A binder for this site had to cover leucines and aromatic rings on several helices while accommodating the charged and polar groups scattered among them. The target was a MarR family winged helix-turn-helix transcriptional regulator from Bacillaceae, and the binder was a helical protein of 73 residues. Nothing here was measured: every structure and outcome was a computed prediction.

Target sequence: MDVNQSWGYQLSKIAQEMGESFAKELTNYELTSRDFGILSTIYNNESLTQKDIGLLLKVDRTTMVQLIDVLESKHLVKRVSNPNDRRANFIQITEEGLSILEKNQEKLEIYEKHVVSQMSADQKKVIHDIYHYLKKEEFDNE

Starting binder: SEVVEELLRLAAGNPFFQMMKASIYYKLMSYLYSAMARQAEREGDEESAREAREIAEEFLELYREARRIERAQ

Predicted structure:
Amino acid sequence: MDVNQSWGYQLSKIAQEMGESFAKELTNYELTSRDFGILSTIYNNESLTQKDIGLLLKVDRTTMVQLIDVLESKHLVKRVSNPNDRRANFIQITEEGLSILEKNQEKLEIYEKHVVSQMSADQKKVIHDIYHYLKKEEFDNE
Amino acid sequence: SEVVEELLRLAAGNPFFQMMKASIYYKLMSYLYSAMARQAEREGDEESAREAREIAEEFLELYREARRIERAQ
């Protein structure tokens, strides 16, 4: 199978093109898309350790330390003691980190609406059908 | 696999995928490669079918691990 012609690769490249303008706006905060993803992950899940975030995003331990160090130096996250495991700090988003996350989520939604406005009804139906499939996550694990 | 690693690298640079819950992204990728495997089987291309199934299974395992971490919240 040619990776460059696989459906996962094609979808990823389409999403990259759709998000290019938004990724440029993240540079106003000196953030990468991965940094944005870390903030979103922390916000959407309570009490994640650095290890948990690395497992979720498939980032190795050394790289994860570096990524968190940078975000902490920018005051977007902080390390907080884990009372149940002194060797593993929780990573919490700060008020500044949350503000940047929310502001950029709003911008991404606006950009998404623009892209969607150019789709046909049939294309929107395909997206809708895939979304409903993904929302049935409990079906396969039980 | 090298395919899964490449897809994860692309996802890291993609703000839409980074806003998505990790488990949902993995489920999407597992779904796409499972569908690709079924298409390759119908076309008689067993090598492509096998490769796509292996990729789908890797993403399925990533999905299960992510679900476990996300549910512990």
């Amino acid at each position: 199978m040619d990776v460059n012609q696989s459906w996962g690769y094609q979808l990823s490249k389409i999403a990259q093109e759709m998000g290019e303008s938004f990724a440029k706006e993240l540079t106003n905060y000196e953030l990468t898309s991965r940094d944005f993803g870390i903030l979103s992950t922390i916000y959407n899940n309570e009490s994640l350790t650095q290890k948990d975030i690395g497992l979720l995003l498939k980032v190795d331990r050394t790289t994860m330390v570096q990524l968190i160090d940078v975000l902490e130096s920018k005051h977007l996250v902080k390390r907080v003691s884990n009372p149940n495991d002194r060797r593993a700090n929780f990573i919490q988003i700060t008020e500044e980190g949350l503000s940047i996350l929310e502001k950029n989520q709003e911008k991404l939604e606006i950009y998404e609406k623009h892209v969607v406005s150019q789709m046909s009804a049939d294309q929107k139906k395909v997206i809708h059908d895939i979304y409903h499939y993904l929302k049935k996550e409990e079906f396969d694990n039980e | 696999s090298e395919v899964v690693e490449e897809l994860l690298r692309l996802a890291a640079g993609n703000p839409f995928f980074q806003m998505m819950k990790a488990s949902i992204y993995y489920k999407l990728m597992s779904y796409l490669y499972s569908a690709m495997a079924r298409q390759a089987e119908r076309e008689g291309d067993e090598e492509s079918a096998r490769e796509a199934r292996e990729i789908a299974e890797e993403f399925l395992e990533l999905y299960r691990e992510a679900r476990r971490i996300e549910r512990a919240q």

Each trial made replacements in the incumbent, the best binder so far, and was judged against it.

## Trial 1: Tyr33Phe/Ile69Leu

Binder Tyr33 lay against target Met1, Ser6 and Gly8, hydrogen bonding to Ser6 and the Gly8 backbone. Binder Ile69 touched target Asp52, Leu55 and Leu56. Tyr33Phe/Ile69Leu greatly weakened predicted binding. No reliable arrangement of the complex emerged, so contacts could not show whether the missing hydroxyl or the altered branching was responsible.

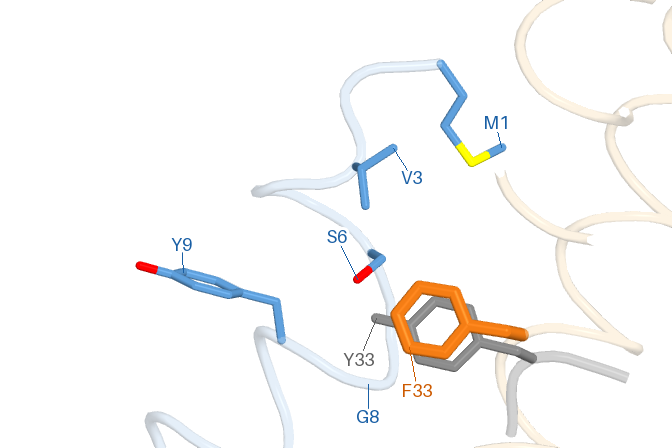
Tyr33Phe, with the old side chain gray, the new one orange, and target Met1, Val3, Ser6, Gly8 and Tyr9 blue. The close-ups each come from a single predicted structure, whose polar contacts are dashed; the text counts only contacts that most of the models share.

## Trial 2: Pro15Ala/Tyr33Phe

The same tyrosine replacement accompanied one at binder Pro15, which opened the second helix against target Gly19 and Phe22. The pair was flagged for a possible affinity loss. Ala15 reached only Phe22, while Phe33 kept its packing but lost both hydrogen bonds. Either loss could have mattered, although two setbacks involving Phe33 suggested that the hydroxyl was useful.

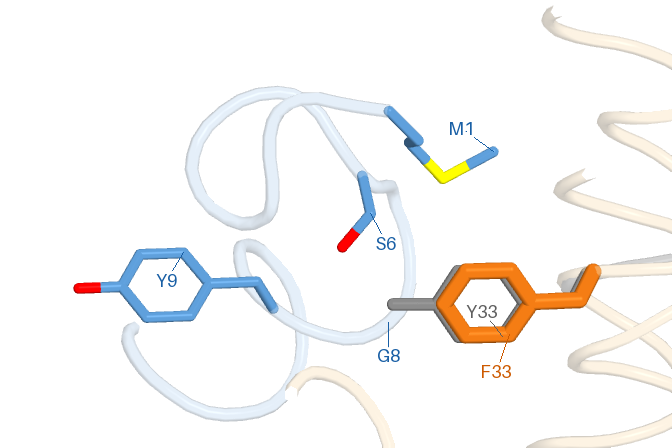
Tyr33Phe beside target Met1, Ser6, Gly8 and Tyr9.

## Trial 3: Arg67Glu/Arg71Lys

Near the binder's C terminus, Arg67 and Arg71 formed salt bridges with target Glu138 and Glu142, respectively. Arg67Glu/Arg71Lys, which reversed one charge and kept the other, tended to worsen modelled binding. The binder could not be placed with confidence, leaving repulsion from the target's acidic tail only a conjecture.

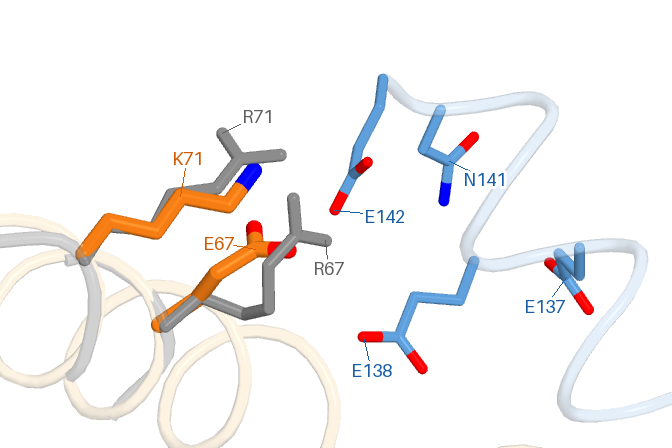
Arg67Glu/Arg71Lys with target Glu137, Glu138, Asn141 and Glu142.

## Trial 4: Leu7Met/Ala12His

In the binder's first helix, Leu7 rested on target Gly8 and Tyr9, and Ala12 shared a backbone hydrogen bond with target Arg34. Leu7Met/Ala12His strengthened predicted binding and was carried forward.

Met7 kept the leucine's partners. His12 retained the backbone bond, leaned against Arg34 and added a hydrogen bond to the backbone of target Leu57. A ring able to pack and hydrogen bond at once was a plausible source of the gain, but neither replacement was tested alone.

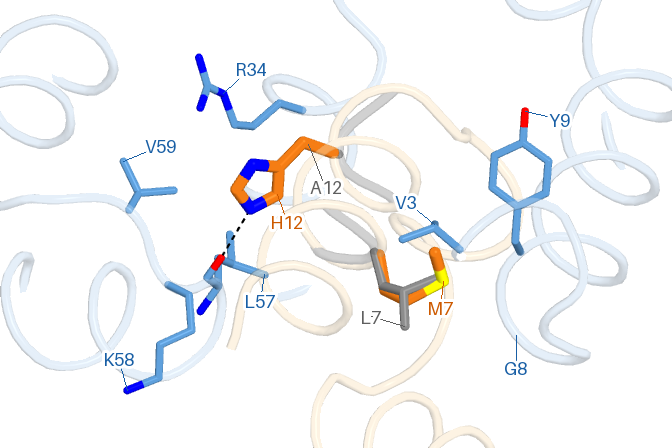
Leu7Met/Ala12His among target residues including Gly8, Tyr9, Arg34 and Leu57.

## Trial 5: Gln18Ala/Gln73Val

Binder Gln18, in the second helix, touched target Ser33, Arg34 and Gly37. The binder's terminal Gln73 met target Asn45 and Leu48 and hydrogen bonded to the Ser47 backbone. The prediction flagged an affinity gain, and both replacements joined the incumbent.

Ala18 touched only target Ser33, and Val73 settled against target Asn44 and Asn45. Binder Phe17 also regained a contact with target Leu11 lost in the previous trial. Removing two amides may have lowered the cost of shedding water, though the contacts offered no clear explanation.

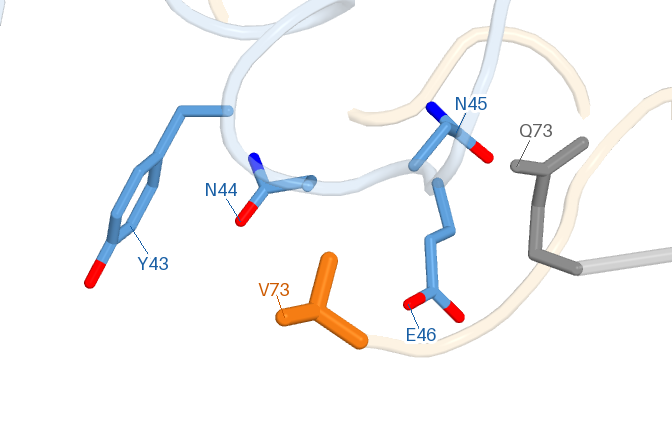
Gln73Val near target Tyr43, Asn44, Asn45 and Glu46, with the old binder superimposed on the new pose.

## Trial 6: Leu10Val/Phe16Glu

Binder Leu10 spanned target Tyr9, Ser12 and Lys13, while Phe16, in the second helix, covered target Met18, Gly19, Leu108 and Glu112. Leu10Val/Phe16Glu made computed binding much worse. The shorter valine reached only Tyr9. Glu16 touched target Ala15, Met18 and Leu108 but sat close to the similarly charged Glu112. Lost packing and an acid in a largely nonpolar patch probably both hurt.

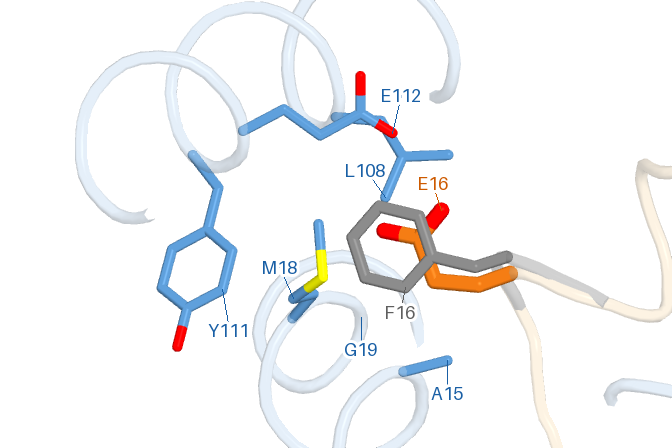
Phe16Glu among target Ala15, Met18, Gly19, Leu108, Tyr111 and Glu112.

## Trial 7: Lys21Arg/Arg67Glu

Lys21, in a binder loop, formed a salt bridge with target Glu138, whereas binder Arg67 now only grazed the target's tail. Lys21Arg/Arg67Glu left predicted binding essentially unchanged, and the incumbent stayed. Arg21 gave up the bridge and brushed target Asn44 and Asn45, and Glu67 scarcely met Glu138. These contacts with the tail appeared dispensable here, unless opposing effects had cancelled.

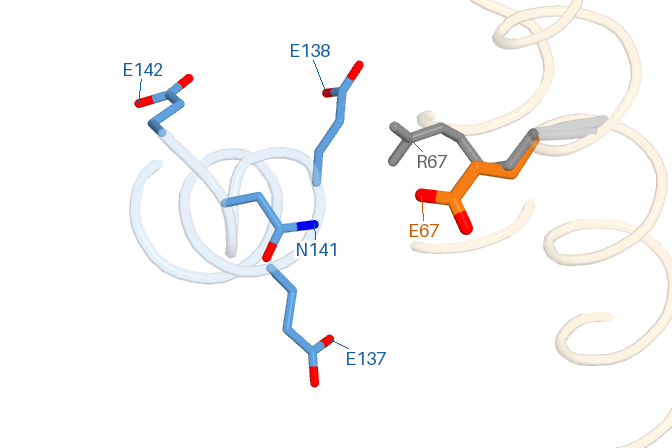
Arg67Glu near target Glu137, Glu138, Asn141 and Glu142.

## Trial 8: Phe17Leu/Leu28Ile

Binder Phe17 covered target Leu11, Ser12 and Ala15, and Leu28, in the binder's third helix, touched target Leu11 and Leu134. This pair registered a predicted affinity loss. Both new residues lost Leu11 while keeping their other partners. Hydrophobicity alone seemed insufficient, since reaching that leucine probably depended on side-chain length and shape.

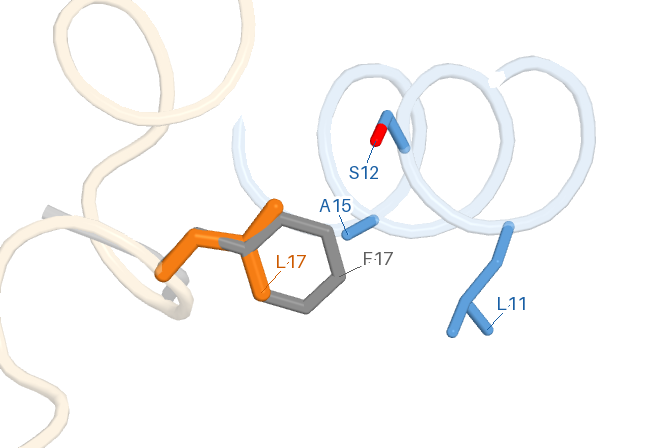
Phe17Leu beside target Leu11, Ser12 and Ala15.

## Trial 9: His12Ala/Val73Gln

Binder His12 engaged target Arg34 and Leu57, and Val73 lay against target Asn44 and Asn45. His12Ala/Val73Gln, which restored two starting residues, tended to worsen modelled binding. Ala12 held on to Arg34 but lost Leu57, while Gln73 returned to target Ser47 and Leu48. The result supported at least one of the earlier replacements without distinguishing between them.

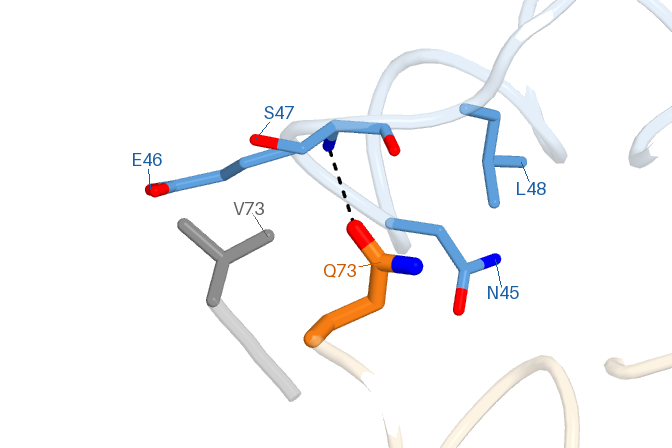
Val73Gln near target Asn45, Glu46, Ser47 and Leu48, with the old binder superimposed on the new pose.

## Trial 10: His12Asp/Met36Leu

An acid replaced binder His12 beside target Arg34 and Leu57, and leucine replaced Met36, which reached from the third helix to target Met1, Ser6 and Trp7. Predicted binding weakened sharply. No dependable structure was available to explain why. Aspartate might have suited the nearby arginine, but its side chain normally cannot donate a hydrogen bond, and branched leucine might have fitted less readily than flexible methionine.

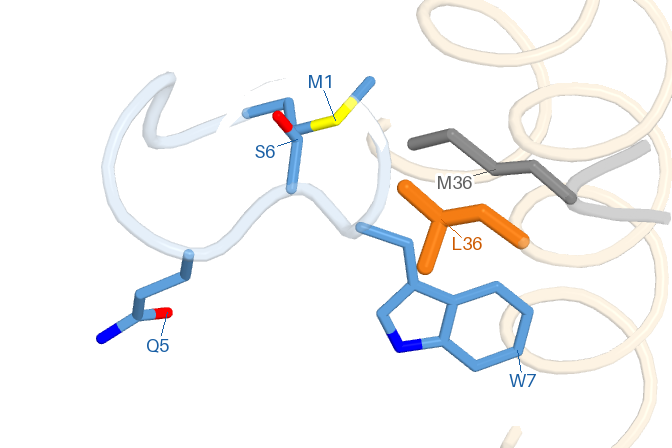
Met36Leu with target Met1, Gln5, Ser6 and Trp7.

## Trial 11: Phe17Tyr/Glu51Lys

Binder Phe17 sat on target Leu11, Ser12 and Ala15. Glu51, in the fourth helix, touched target Met1 and hydrogen bonded to its backbone. Phe17Tyr/Glu51Lys was flagged for a large predicted affinity loss. Tyr17 lost Leu11, as leucine had, and Lys51 touched Met1 without the hydrogen bond. The added hydroxyl may have displaced the ring, and lysine could not replace glutamate as an acceptor.

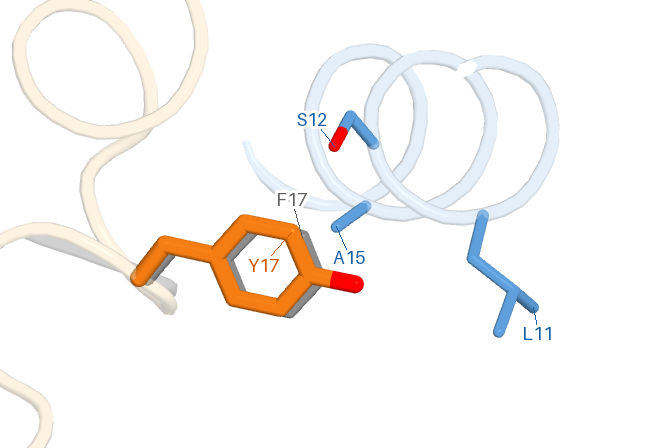
Phe17Tyr beside target Leu11, Ser12 and Ala15.

## Trial 12: Met19Leu/Arg67Glu

Met19, in the binder's second helix, contacted target Phe36, Leu101 and Gln105, and its backbone hydrogen bonded to target Ser40. Binder Arg67 skimmed the target's tail. Met19Leu/Arg67Glu worsened computed binding severely. Leu19 traded Leu101 for target Leu108 and lost the Ser40 bond, while Glu67 had no lasting partner. Suspicion fell on leucine's shape, because Arg67Glu had been tolerated in trial 7, albeit with a different companion.

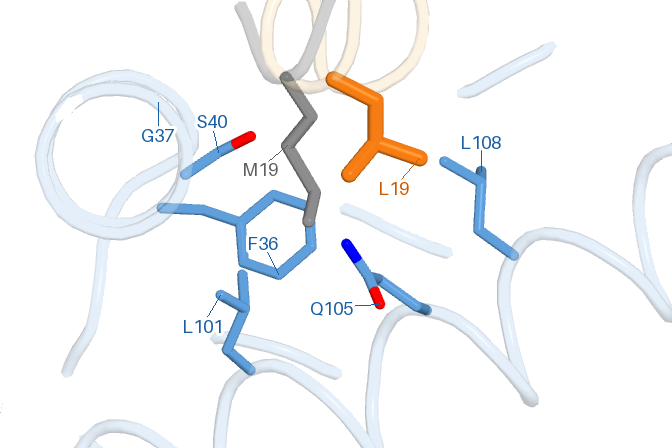
Met19Leu among target Phe36, Gly37, Ser40, Leu101, Gln105 and Leu108.

## Trial 13: Ile24Lys/Tyr33Asn

In the binder's third helix, Ile24 lightly touched target Leu134 and Glu138, while Tyr33 covered target Met1, Ser6 and Gly8. Ile24Lys/Tyr33Asn greatly weakened predicted binding. Lys24 gained a salt bridge to Glu138, but Asn33 hardly reached Ser6. The new charge pair apparently could not compensate for losing the tyrosine's packing and hydrogen bonding.

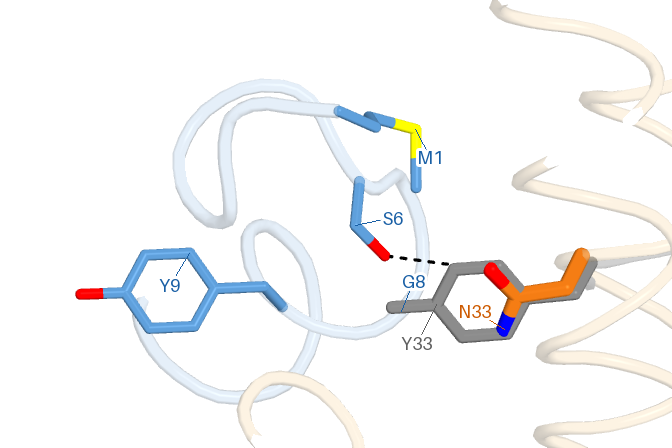
Tyr33Asn beside target Met1, Ser6, Gly8 and Tyr9.

## Trial 14: Leu10Ala/Arg67Met

Binder Leu10 lay across target Tyr9, Ser12 and Lys13, and Arg67 remained at the fringe of the target's tail. The calculation flagged Leu10Ala/Arg67Met for a large affinity loss. Neither new residue kept a consistent contact, and binder Val3 and Glu6 both lost touch with target Val3. As with valine earlier, shortening position 10 probably deprived the first helix of support.

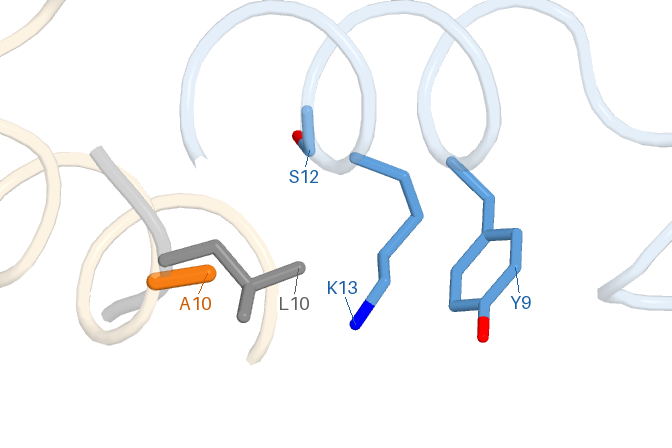
Leu10Ala with target Tyr9, Ser12 and Lys13.

## Trial 15: Phe17Asp/Tyr33Leu

Two binder rings were removed together, Phe17 from target Leu11, Ser12 and Ala15, and Tyr33 from target Met1, Ser6 and Gly8. Modelled binding became far worse, with no trustworthy placement of the binder. Putting a charge beside Leu11 and removing the tyrosine's hydrogen bonding were both plausible causes.

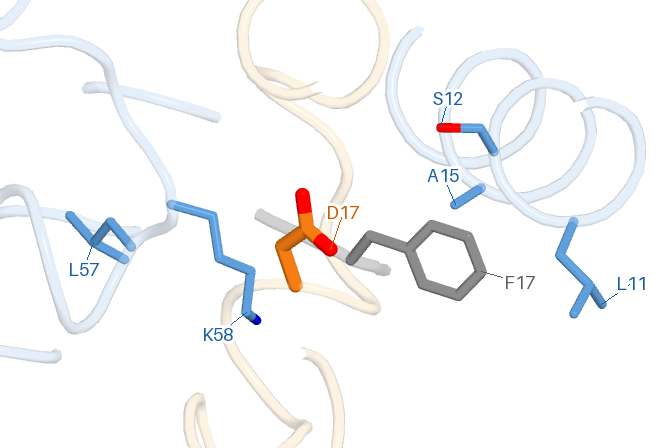
Phe17Asp among target Leu11, Ser12, Ala15, Leu57 and Lys58.

## Trial 16: Lys21Arg/Leu62Phe

Binder Lys21 paired with target Glu138, and Leu62, in the fourth helix, rested on target Lys58. Lys21Arg/Leu62Phe strengthened predicted binding and was kept. Arg21 again only brushed target Asn44 and Asn45, while Phe62 stayed against Lys58. A broad ring may have covered the lysine's hydrocarbon stem better. The neutral result with Lys21Arg in trial 7 fitted that reading, but Leu62Phe was never isolated.

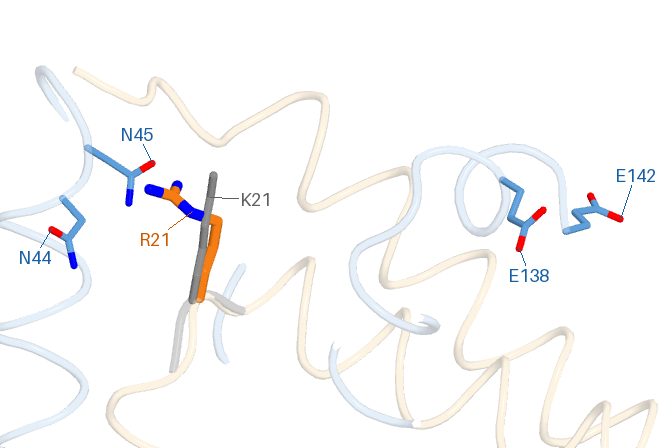
Lys21Arg with target Asn44, Asn45, Glu138 and Glu142.

## What the predictions favored

The best design carried Leu7Met/Ala12His/Gln18Ala/Lys21Arg/Leu62Phe/Gln73Val. It was predicted to be far better than the start, with a confidently modelled interface.

Final binder: SEVVEEMLRLAHGNPFFAMMRASIYYKLMSYLYSAMARQAEREGDEESAREAREIAEEFLEFYREARRIERAV

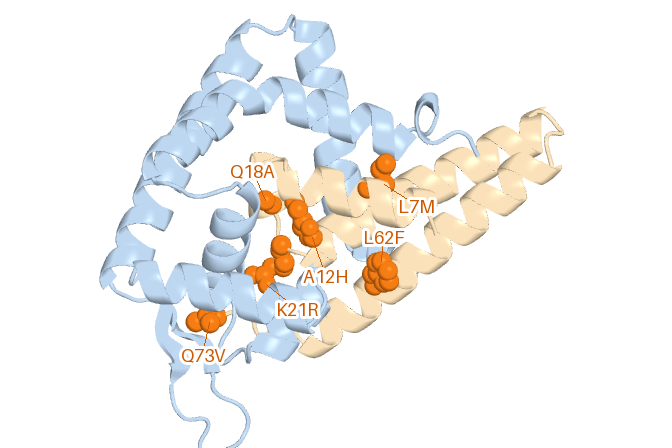
The whole final complex, with the target pale blue, the binder pale orange and side chains differing from the start as orange spheres.

The predictions favored nonpolar binder residues of particular shapes: Leu10 across target Tyr9, Ser12 and Lys13, Phe16 against target Met18 and Leu108, Phe17 and Leu28 around target Leu11, and Met19 beside target Phe36. They also favored rings that could hydrogen bond, with Tyr33 at target Ser6 and Gly8 and His12 at target Arg34 and Leu57. The best design retained Met36 and the acceptor Glu51 at the target's N terminus, and placed small Ala18 at target Ser33, aromatic Phe62 at target Lys58 and Val73 at target Asn45.

Because replacements came in pairs, these individual preferences remained inferences. The predictions argued against shortening or reshaping the central hydrophobic side chains, removing the Tyr33 hydroxyl, adding one to Phe17, or placing acids at binder positions 12, 16 and 17. Salt bridges to the target's acidic tail shifted between designs and appeared a poor substitute for close packing.